The target is thioredoxin from Roseateles.

Target sequence: MSTAPLIVCLCAAWCRTCDGYRATFDAVAQQFPDWRFVWVDIEEQSALVDDYEVETFPCLLAGQGTALQFAGPVTPHAPTLTRLLASLGGNPSAAVKDAAAQQLWQRLRPASD

Starting minibinder: SEEEMEEFVERLAERLGLTEVSERNLARYFKAFVEKFMEEGESFSDFVRNVAREDLEEYFSDEFVREYKEIVQ

Folding the sequences together gives this model.
């Protein structure tokens, strides 16, 4: 059984951009019902985030199974997110190589696929 | 200086009740903000007192800005 693709948004309550992005993230989720959308507040889920260094917010991680296909900050606009999801769903490229991102991805993904 | 910035962020994080993970990420985010807005030759202490409220509000939540202002008064 294949694992549904997963996209995670990391955000912080003290960051202004995050205030508006939650609604955008949730609205786009309705357009991509095959994807799991998960919001992670770095304060509420600090143990999950652990030592991962976020450059700025919002920060997305997206992939399928063990394959992390995107990790990094994005502009907080719906078209940016929809284009990313369409690109990843069509023809996924090579996995992200960053060790810290891979370690975070392992903590984010469900234990069973 | 970087030491002054680190101390300032530590005080903010304490007032906001942040975990260590959140504080480390705030430190990186705040440093980027400082690098964007602090002028050449300006001291950190002058910067934090003088930065425009609208610039703070563009980057930070209302609660953060309130706690920020409490520290710099």
């Amino acid at each position: 059984m294949s694992t549904a693709p997963l996209i995670v948004c990391l955000c912080a309550a003290w960051c202004r951009t995050c205030d508006g992005y939650r609604a955008t993230f949730d609205a786009v989720a309705q357009q991509f019902p095959d994807w799991r959308f998960v919001w992670v507040d770095i304060e509420e889920q600090s143990a999950l985030v652990d030592d991962y260094e976020v450059e700025t917010f919002p920060c997305l991680l997206a992939g399928q199974g063990t394959a992390l296909q995107f990790a990094g900050p994005v502009t907080p606009h719906a078209p940016t997110l929809t284009r990313l999801l369409a690109s990843l769903g069509g023809n996924p490229s090579a996995a992200v190589k960053d060790a810290a991102a891979q370690q975070l991805w392992q903590r984010l993904r469900p234990a069973s696929d | 200086s970087e030491e002054e910035m680190e101390e300032f962020v530590e005080r903010l994080a304490e007032r906001l009740g942040l975990t260590e993970v959140s504080e480390r990420n705030l430190a990186r985010y705040f440093k980027a903000f400082v690098e964007k807005f602090m002028e050449e030759g300006e001291s950190f202490s002058d910067f934090v007192r003088n930065v425009a409220r609208e610039d703070l509000e563009e980057y930070f939540s209302d609660e953060f800005v309130r706690e920020y202002k409490e520290i710099v008064q």

All structures and outcomes here come from computed predictions of the interface, not from measurement.

## Mutant 1: position 28

With leucine in place of Arg28, predicted affinity improves over the starting design. On binder helix 2, arginine lies against target Glu53 and hydrogen-bonds to the backbone of target Val54. Leucine keeps only the Glu53 contact, suggesting that a compact nonpolar side chain is worth more here than that bond. The mutation is kept.

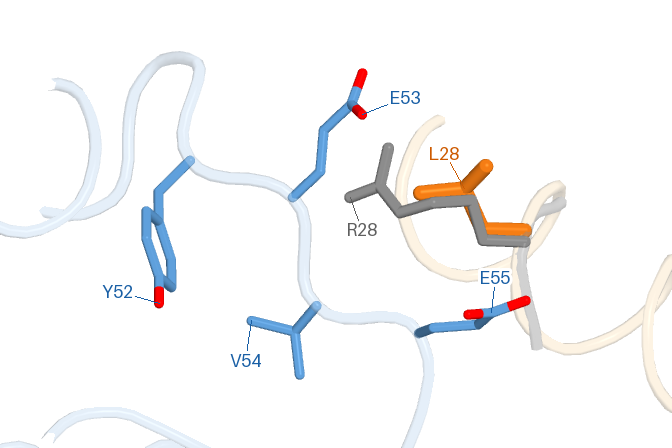
Leucine (orange) in place of Arg28 (gray), with target Tyr52, Glu53, Val54 and Glu55 (blue). These views use one predicted model apiece and draw its polar contacts as dashes; a bond that most other predictions lack is treated as absent in the text.

## Mutant 2: position 60

When tyrosine is modeled in place of Phe60, the complex is about as stable as with the best design so far. This loop residue bonds to target Arg16 through its own backbone, which probably makes the added hydroxyl irrelevant. Phenylalanine stays.

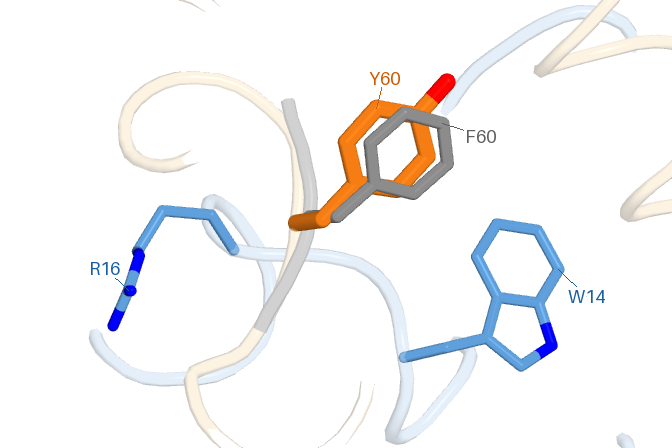
Tyrosine in place of Phe60, with target Trp14 and Arg16.

## Mutant 3: position 25

Given tyrosine in place of Asn25, predicted binding stays about level. The asparagine, on helix 2, touches target Ile42 and hydrogen-bonds to the Val54 backbone. Tyrosine spreads across target Trp14, Ile42, Tyr52, Glu53, Val54 and Phe57, bonding to the Tyr52 backbone instead.

Binder Arg24 gains a salt bridge to target Glu53 and binder Leu28 reaches target Glu55, while binder Val21 leaves target Val49. The gains and losses may cancel, and asparagine stays.

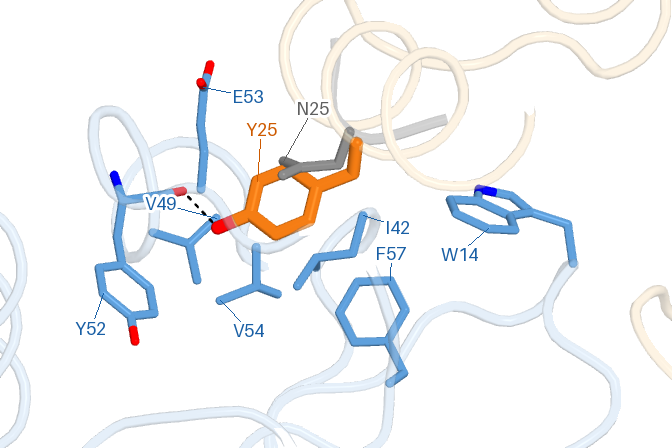
Tyrosine in place of Asn25, with target residues including Trp14, Ile42, Tyr52 and Val54.

## Mutant 4: position 22

Introducing valine in place of Ser22 is predicted to lower binding sharply. The serine, on helix 2, hydrogen-bonds to target Trp14 and Glu43. Valine still touches target Ile42 and Glu43 but has no hydroxyl for those bonds, and binder Thr19 also loses its hold on Glu43. The branched side chain appears to disrupt a shared polar network, and it is discarded.

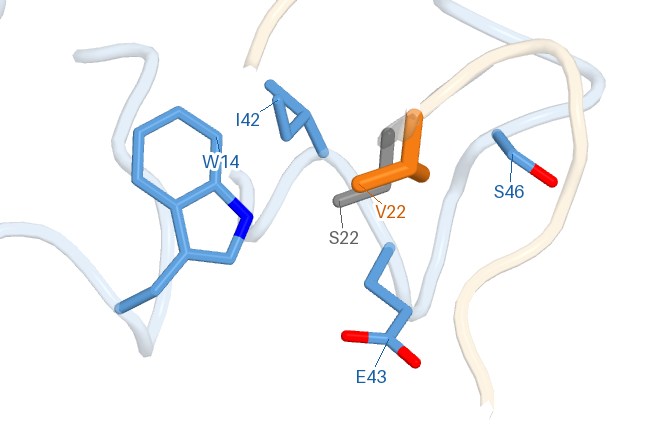
Valine in place of Ser22, with target Trp14, Ile42, Glu43 and Ser46.

## Mutant 5: positions 18, 22, 29 and 61

With phenylalanine in place of Leu18, glycine in place of Ser22, phenylalanine in place of Tyr29 and isoleucine in place of Ser61, predicted affinity falls far below the best design so far. All the original residues contact target Trp14, and the mutant cannot be placed reliably. Losing the Ser22 hydroxyl may contribute, but the effects cannot be separated. None is kept.

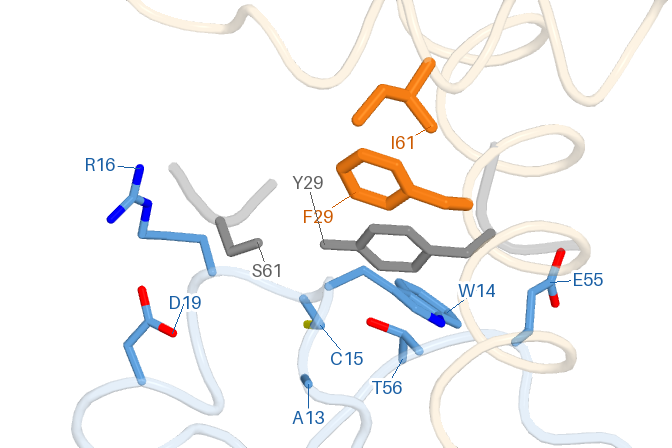
Phenylalanine in place of Tyr29 and isoleucine in place of Ser61, overlaid on the earlier pose, with target residues including Trp14, Cys15 and Thr56.

## Mutant 6: positions 18, 24, 26 and 59

When methionine is modeled in place of Leu18, asparagine in place of Arg24, tyrosine in place of Leu26 and aspartate in place of Tyr59, the complex is greatly destabilized. Originally, both leucines rest on target Trp14, Arg24 bonds to the backbone of target Asp50, and Tyr59 pairs backbones with target Arg16. No dependable arrangement emerges to show which change matters, and the set is dropped.

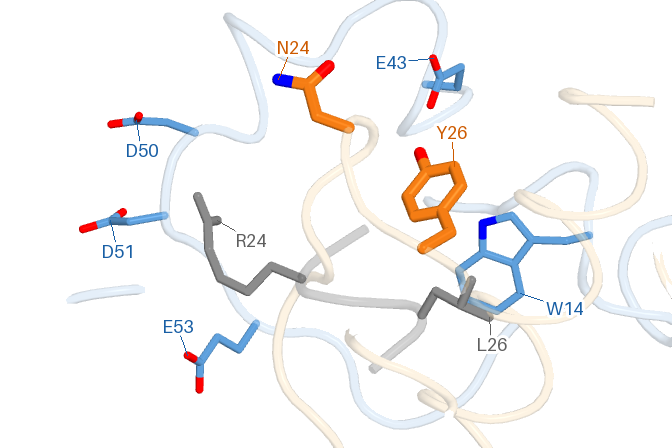
Asparagine in place of Arg24 and tyrosine in place of Leu26, overlaid on the earlier pose, with target residues including Trp14 and Asp50.

## Mutant 7: positions 24, 28, 57 and 59

Given lysine in place of Arg24, alanine in place of Leu28, phenylalanine in place of Glu57 and tryptophan in place of Tyr59, predicted binding drops steeply. Beforehand, the first two meet target Asp50 and Glu53, while the others, on helix 4, hold target Arg16 through their backbones. Bulky rings might disturb that geometry, but the mutant's placement is too uncertain to tell. All are discarded.

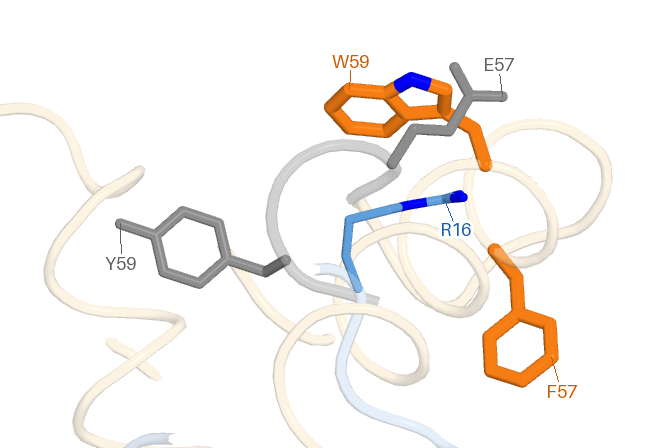
Tryptophan in place of Tyr59 and phenylalanine in place of Glu57, overlaid on the earlier pose, with target Arg16.

## Mutant 8: positions 18, 24, 28 and 60

Introducing valine in place of Leu18, tyrosine in place of Arg24, methionine in place of Leu28 and tyrosine in place of Phe60 is expected to weaken binding greatly. The binder shifts, these positions lose steady contact with target Trp14, Glu43, Asp50, Glu53 and Arg16, and binder Thr19 releases target Glu43. Binder Tyr60 is neutral alone, so the other mutations or the combination are likelier causes. The set is dropped.

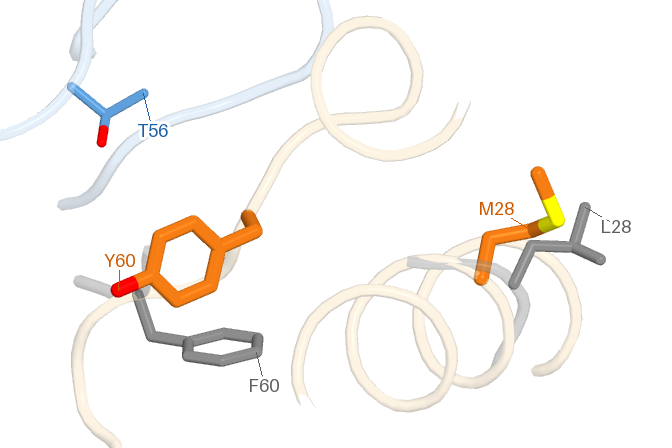
Tyrosine in place of Phe60 and methionine in place of Leu28, with the old binder overlaid on the new pose and target Thr56 drawn.

## Mutant 9: position 18

With alanine in place of Leu18, predicted affinity declines from the best design so far. This loop leucine lies against target Trp14 and Glu43, whereas alanine only grazes Glu43. A methyl group seems too short to cover the tryptophan ring, so leucine stays.

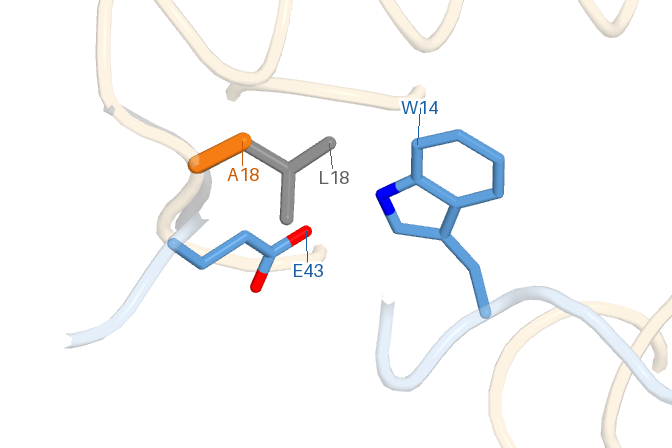
Alanine in place of Leu18, with target Trp14 and Glu43.

## Mutant 10: position 18

When tyrosine is modeled in place of Leu18, the complex is destabilized. Tyrosine still reaches target Trp14 and Glu43, but binder Ser22 loses its hydrogen bond to that glutamate. Leucine, which stays, appears long enough to cover the tryptophan without crowding the neighboring bonds.

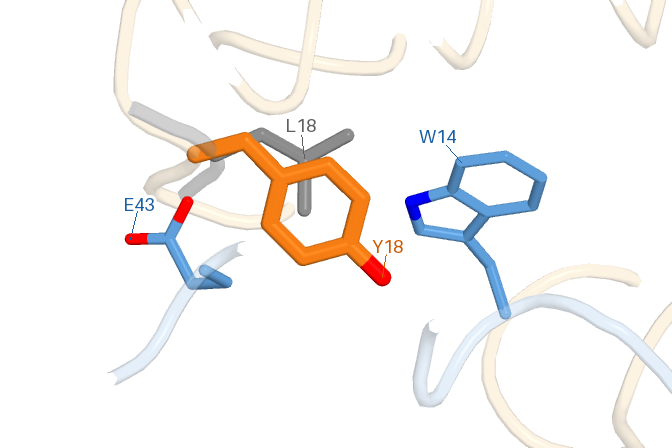
Tyrosine in place of Leu18, with target Trp14 and Glu43.

## Mutant 11: position 29

Given tryptophan in place of Tyr29, predicted binding drops. From helix 2, either ring meets target Trp14, Cys15 and Thr56, and binder Asn25 even gains contact with target Trp14. The contacts do not explain the decline. Tyrosine is retained.

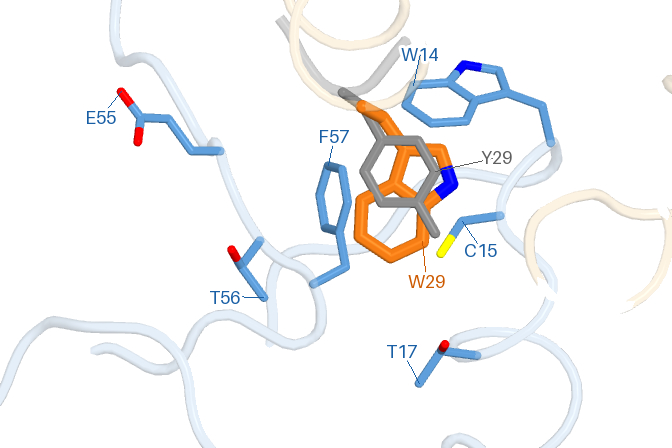
Tryptophan in place of Tyr29, with target residues including Trp14, Cys15 and Thr56.

## Mutant 12: position 19

Introducing asparagine in place of Thr19 is predicted to raise binding. This loop position keeps its hydrogen bonds to target Glu43 and Ser46 and adds a bond to the Glu43 backbone, although it no longer nestles against Ser46. The amide can both donate and accept, and its longer reach plausibly explains the gain. Asparagine is carried forward alongside binder Leu28.

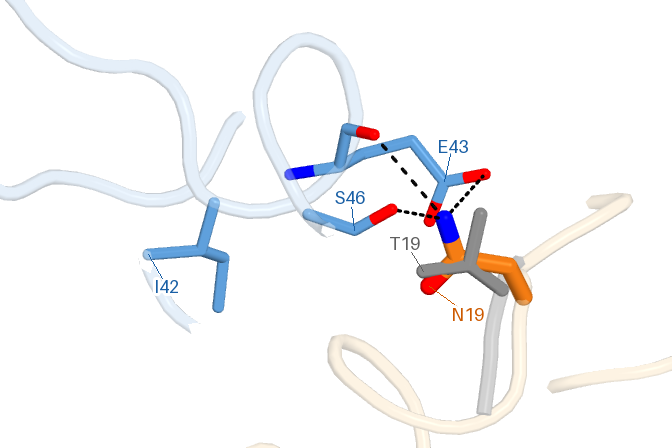
Asparagine in place of Thr19, with target Ile42, Glu43 and Ser46.

## Mutant 13: position 22

With phenylalanine in place of Ser22, predicted affinity falls far below the best design so far. No reliable bound structure results. Serine fits against target Ile42 while bonding to Trp14 and Glu43; phenylalanine, like valine, is larger and lacks the hydroxyl that this spot seems to need. Serine stays.

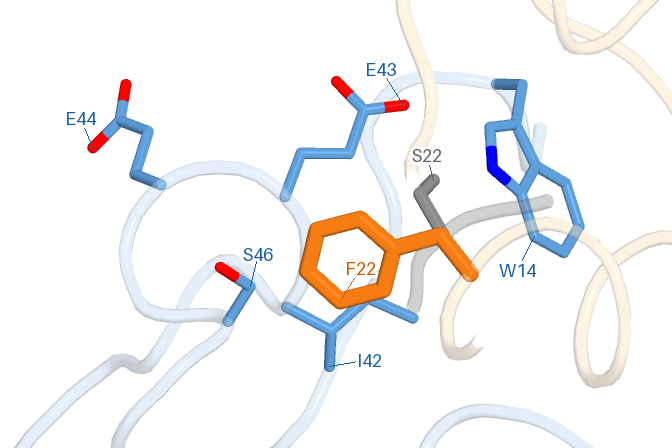
Phenylalanine in place of Ser22, with target residues including Trp14, Ile42 and Glu43.

## Mutant 14: positions 6, 32, 55 and 70

When arginine is modeled in place of Glu6, glycine in place of Ala32, threonine in place of Asp55 and lysine in place of Glu70, the complex is stabilized. These positions, on helices 1, 2, 4 and 5, make no lasting contact with the target before or after, so contacts offer no explanation. A less negative binder may suit this acidic site, but no single mutation can be credited. All are kept.

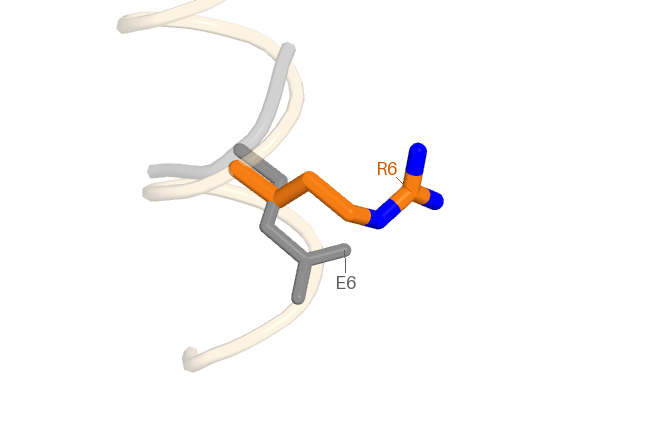
Arginine in place of Glu6, with no target residue close enough to draw.

## Mutant 15: positions 18, 21, 24 and 28

Given tyrosine in place of Leu18, threonine in place of both Val21 and Arg24, and histidine in place of Leu28, predicted binding drops sharply. The original residues cover target Trp14, Ser46, Val49, Asp50, Asp51 and Glu53, while the mutant finds no convincing position. Binder Tyr18 is unfavorable alone in an earlier design and may contribute here. None is kept.

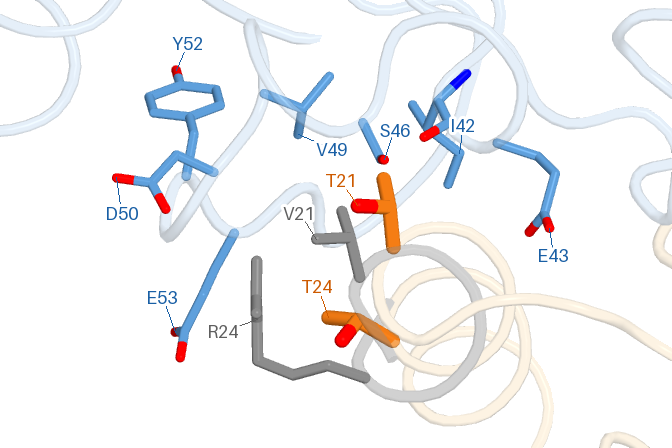
Threonine in place of Arg24 and Val21, overlaid on the earlier pose, with target residues including Ser46, Val49 and Asp50.

## Mutant 16: position 25

Introducing aspartate in place of Asn25 is expected to lower binding greatly. Asparagine touches target Ile42 and bonds to the Val54 backbone; with aspartate, the binder's placement is uncertain. Unlike asparagine and the tolerated tyrosine, aspartate has no side-chain hydrogen-bond donor and brings negative charge to an acidic surface. Either could explain the loss, and asparagine stays.

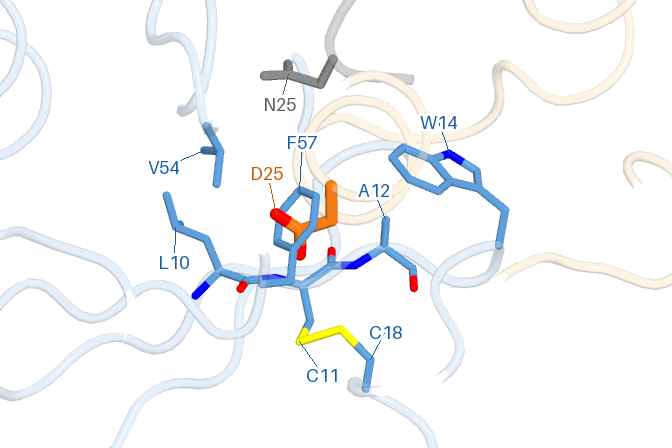
Aspartate in place of Asn25, overlaid on the earlier pose, with target residues including Trp14, Val54 and Phe57.

## Final design and what the target favors

The best design overall is mutant 14, predicted to bind far better than the start. It carries Arg6, Asn19, Leu28, Gly32, Thr55 and Lys70.

Final sequence: SEEEMREFVERLAERLGLNEVSERNLALYFKGFVEKFMEEGESFSDFVRNVARETLEEYFSDEFVREYKKIVQ

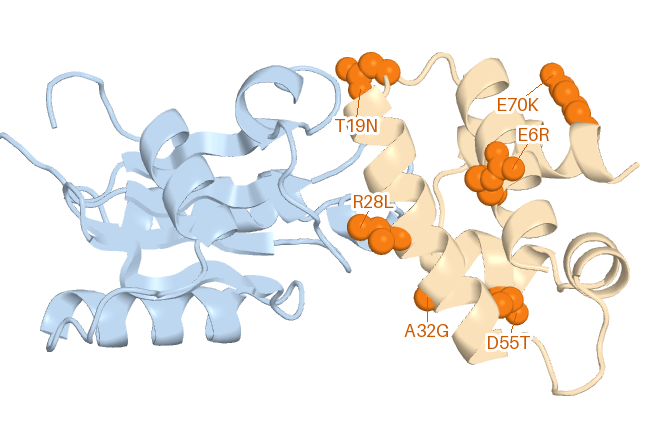
The final complex, with the target pale blue, the binder pale orange and side chains that differ from the start as orange spheres.

The predictions favor a binder that surrounds target Trp14, here using Leu18, Leu26, Tyr29, Ser61 and Phe64. Fit seems to matter more than bulk: leucine outperforms alanine and tyrosine at position 18, and tyrosine outperforms tryptophan at 29.

Beside this patch, they favor compact polar side chains, with binder Asn19 bonding to target Glu43 and Ser46, and binder Ser22 bridging target Trp14 and Glu43. Position 25 suits an uncharged hydrogen-bond donor facing the target backbone, and position 28 does better with leucine than arginine against target Glu53. Binder Val21 and Arg24 meet the area around target Asp50, while target Arg16 is held by the backbones of binder residues 57, 59 and 60 and a salt bridge from Asp62. Among these, only position 60 is varied alone, and it accepts phenylalanine or tyrosine.

A less negative overall charge may also help. The predictions argue most clearly against larger nonpolar side chains at position 22, aspartate at 25, and replacing several interface residues at once.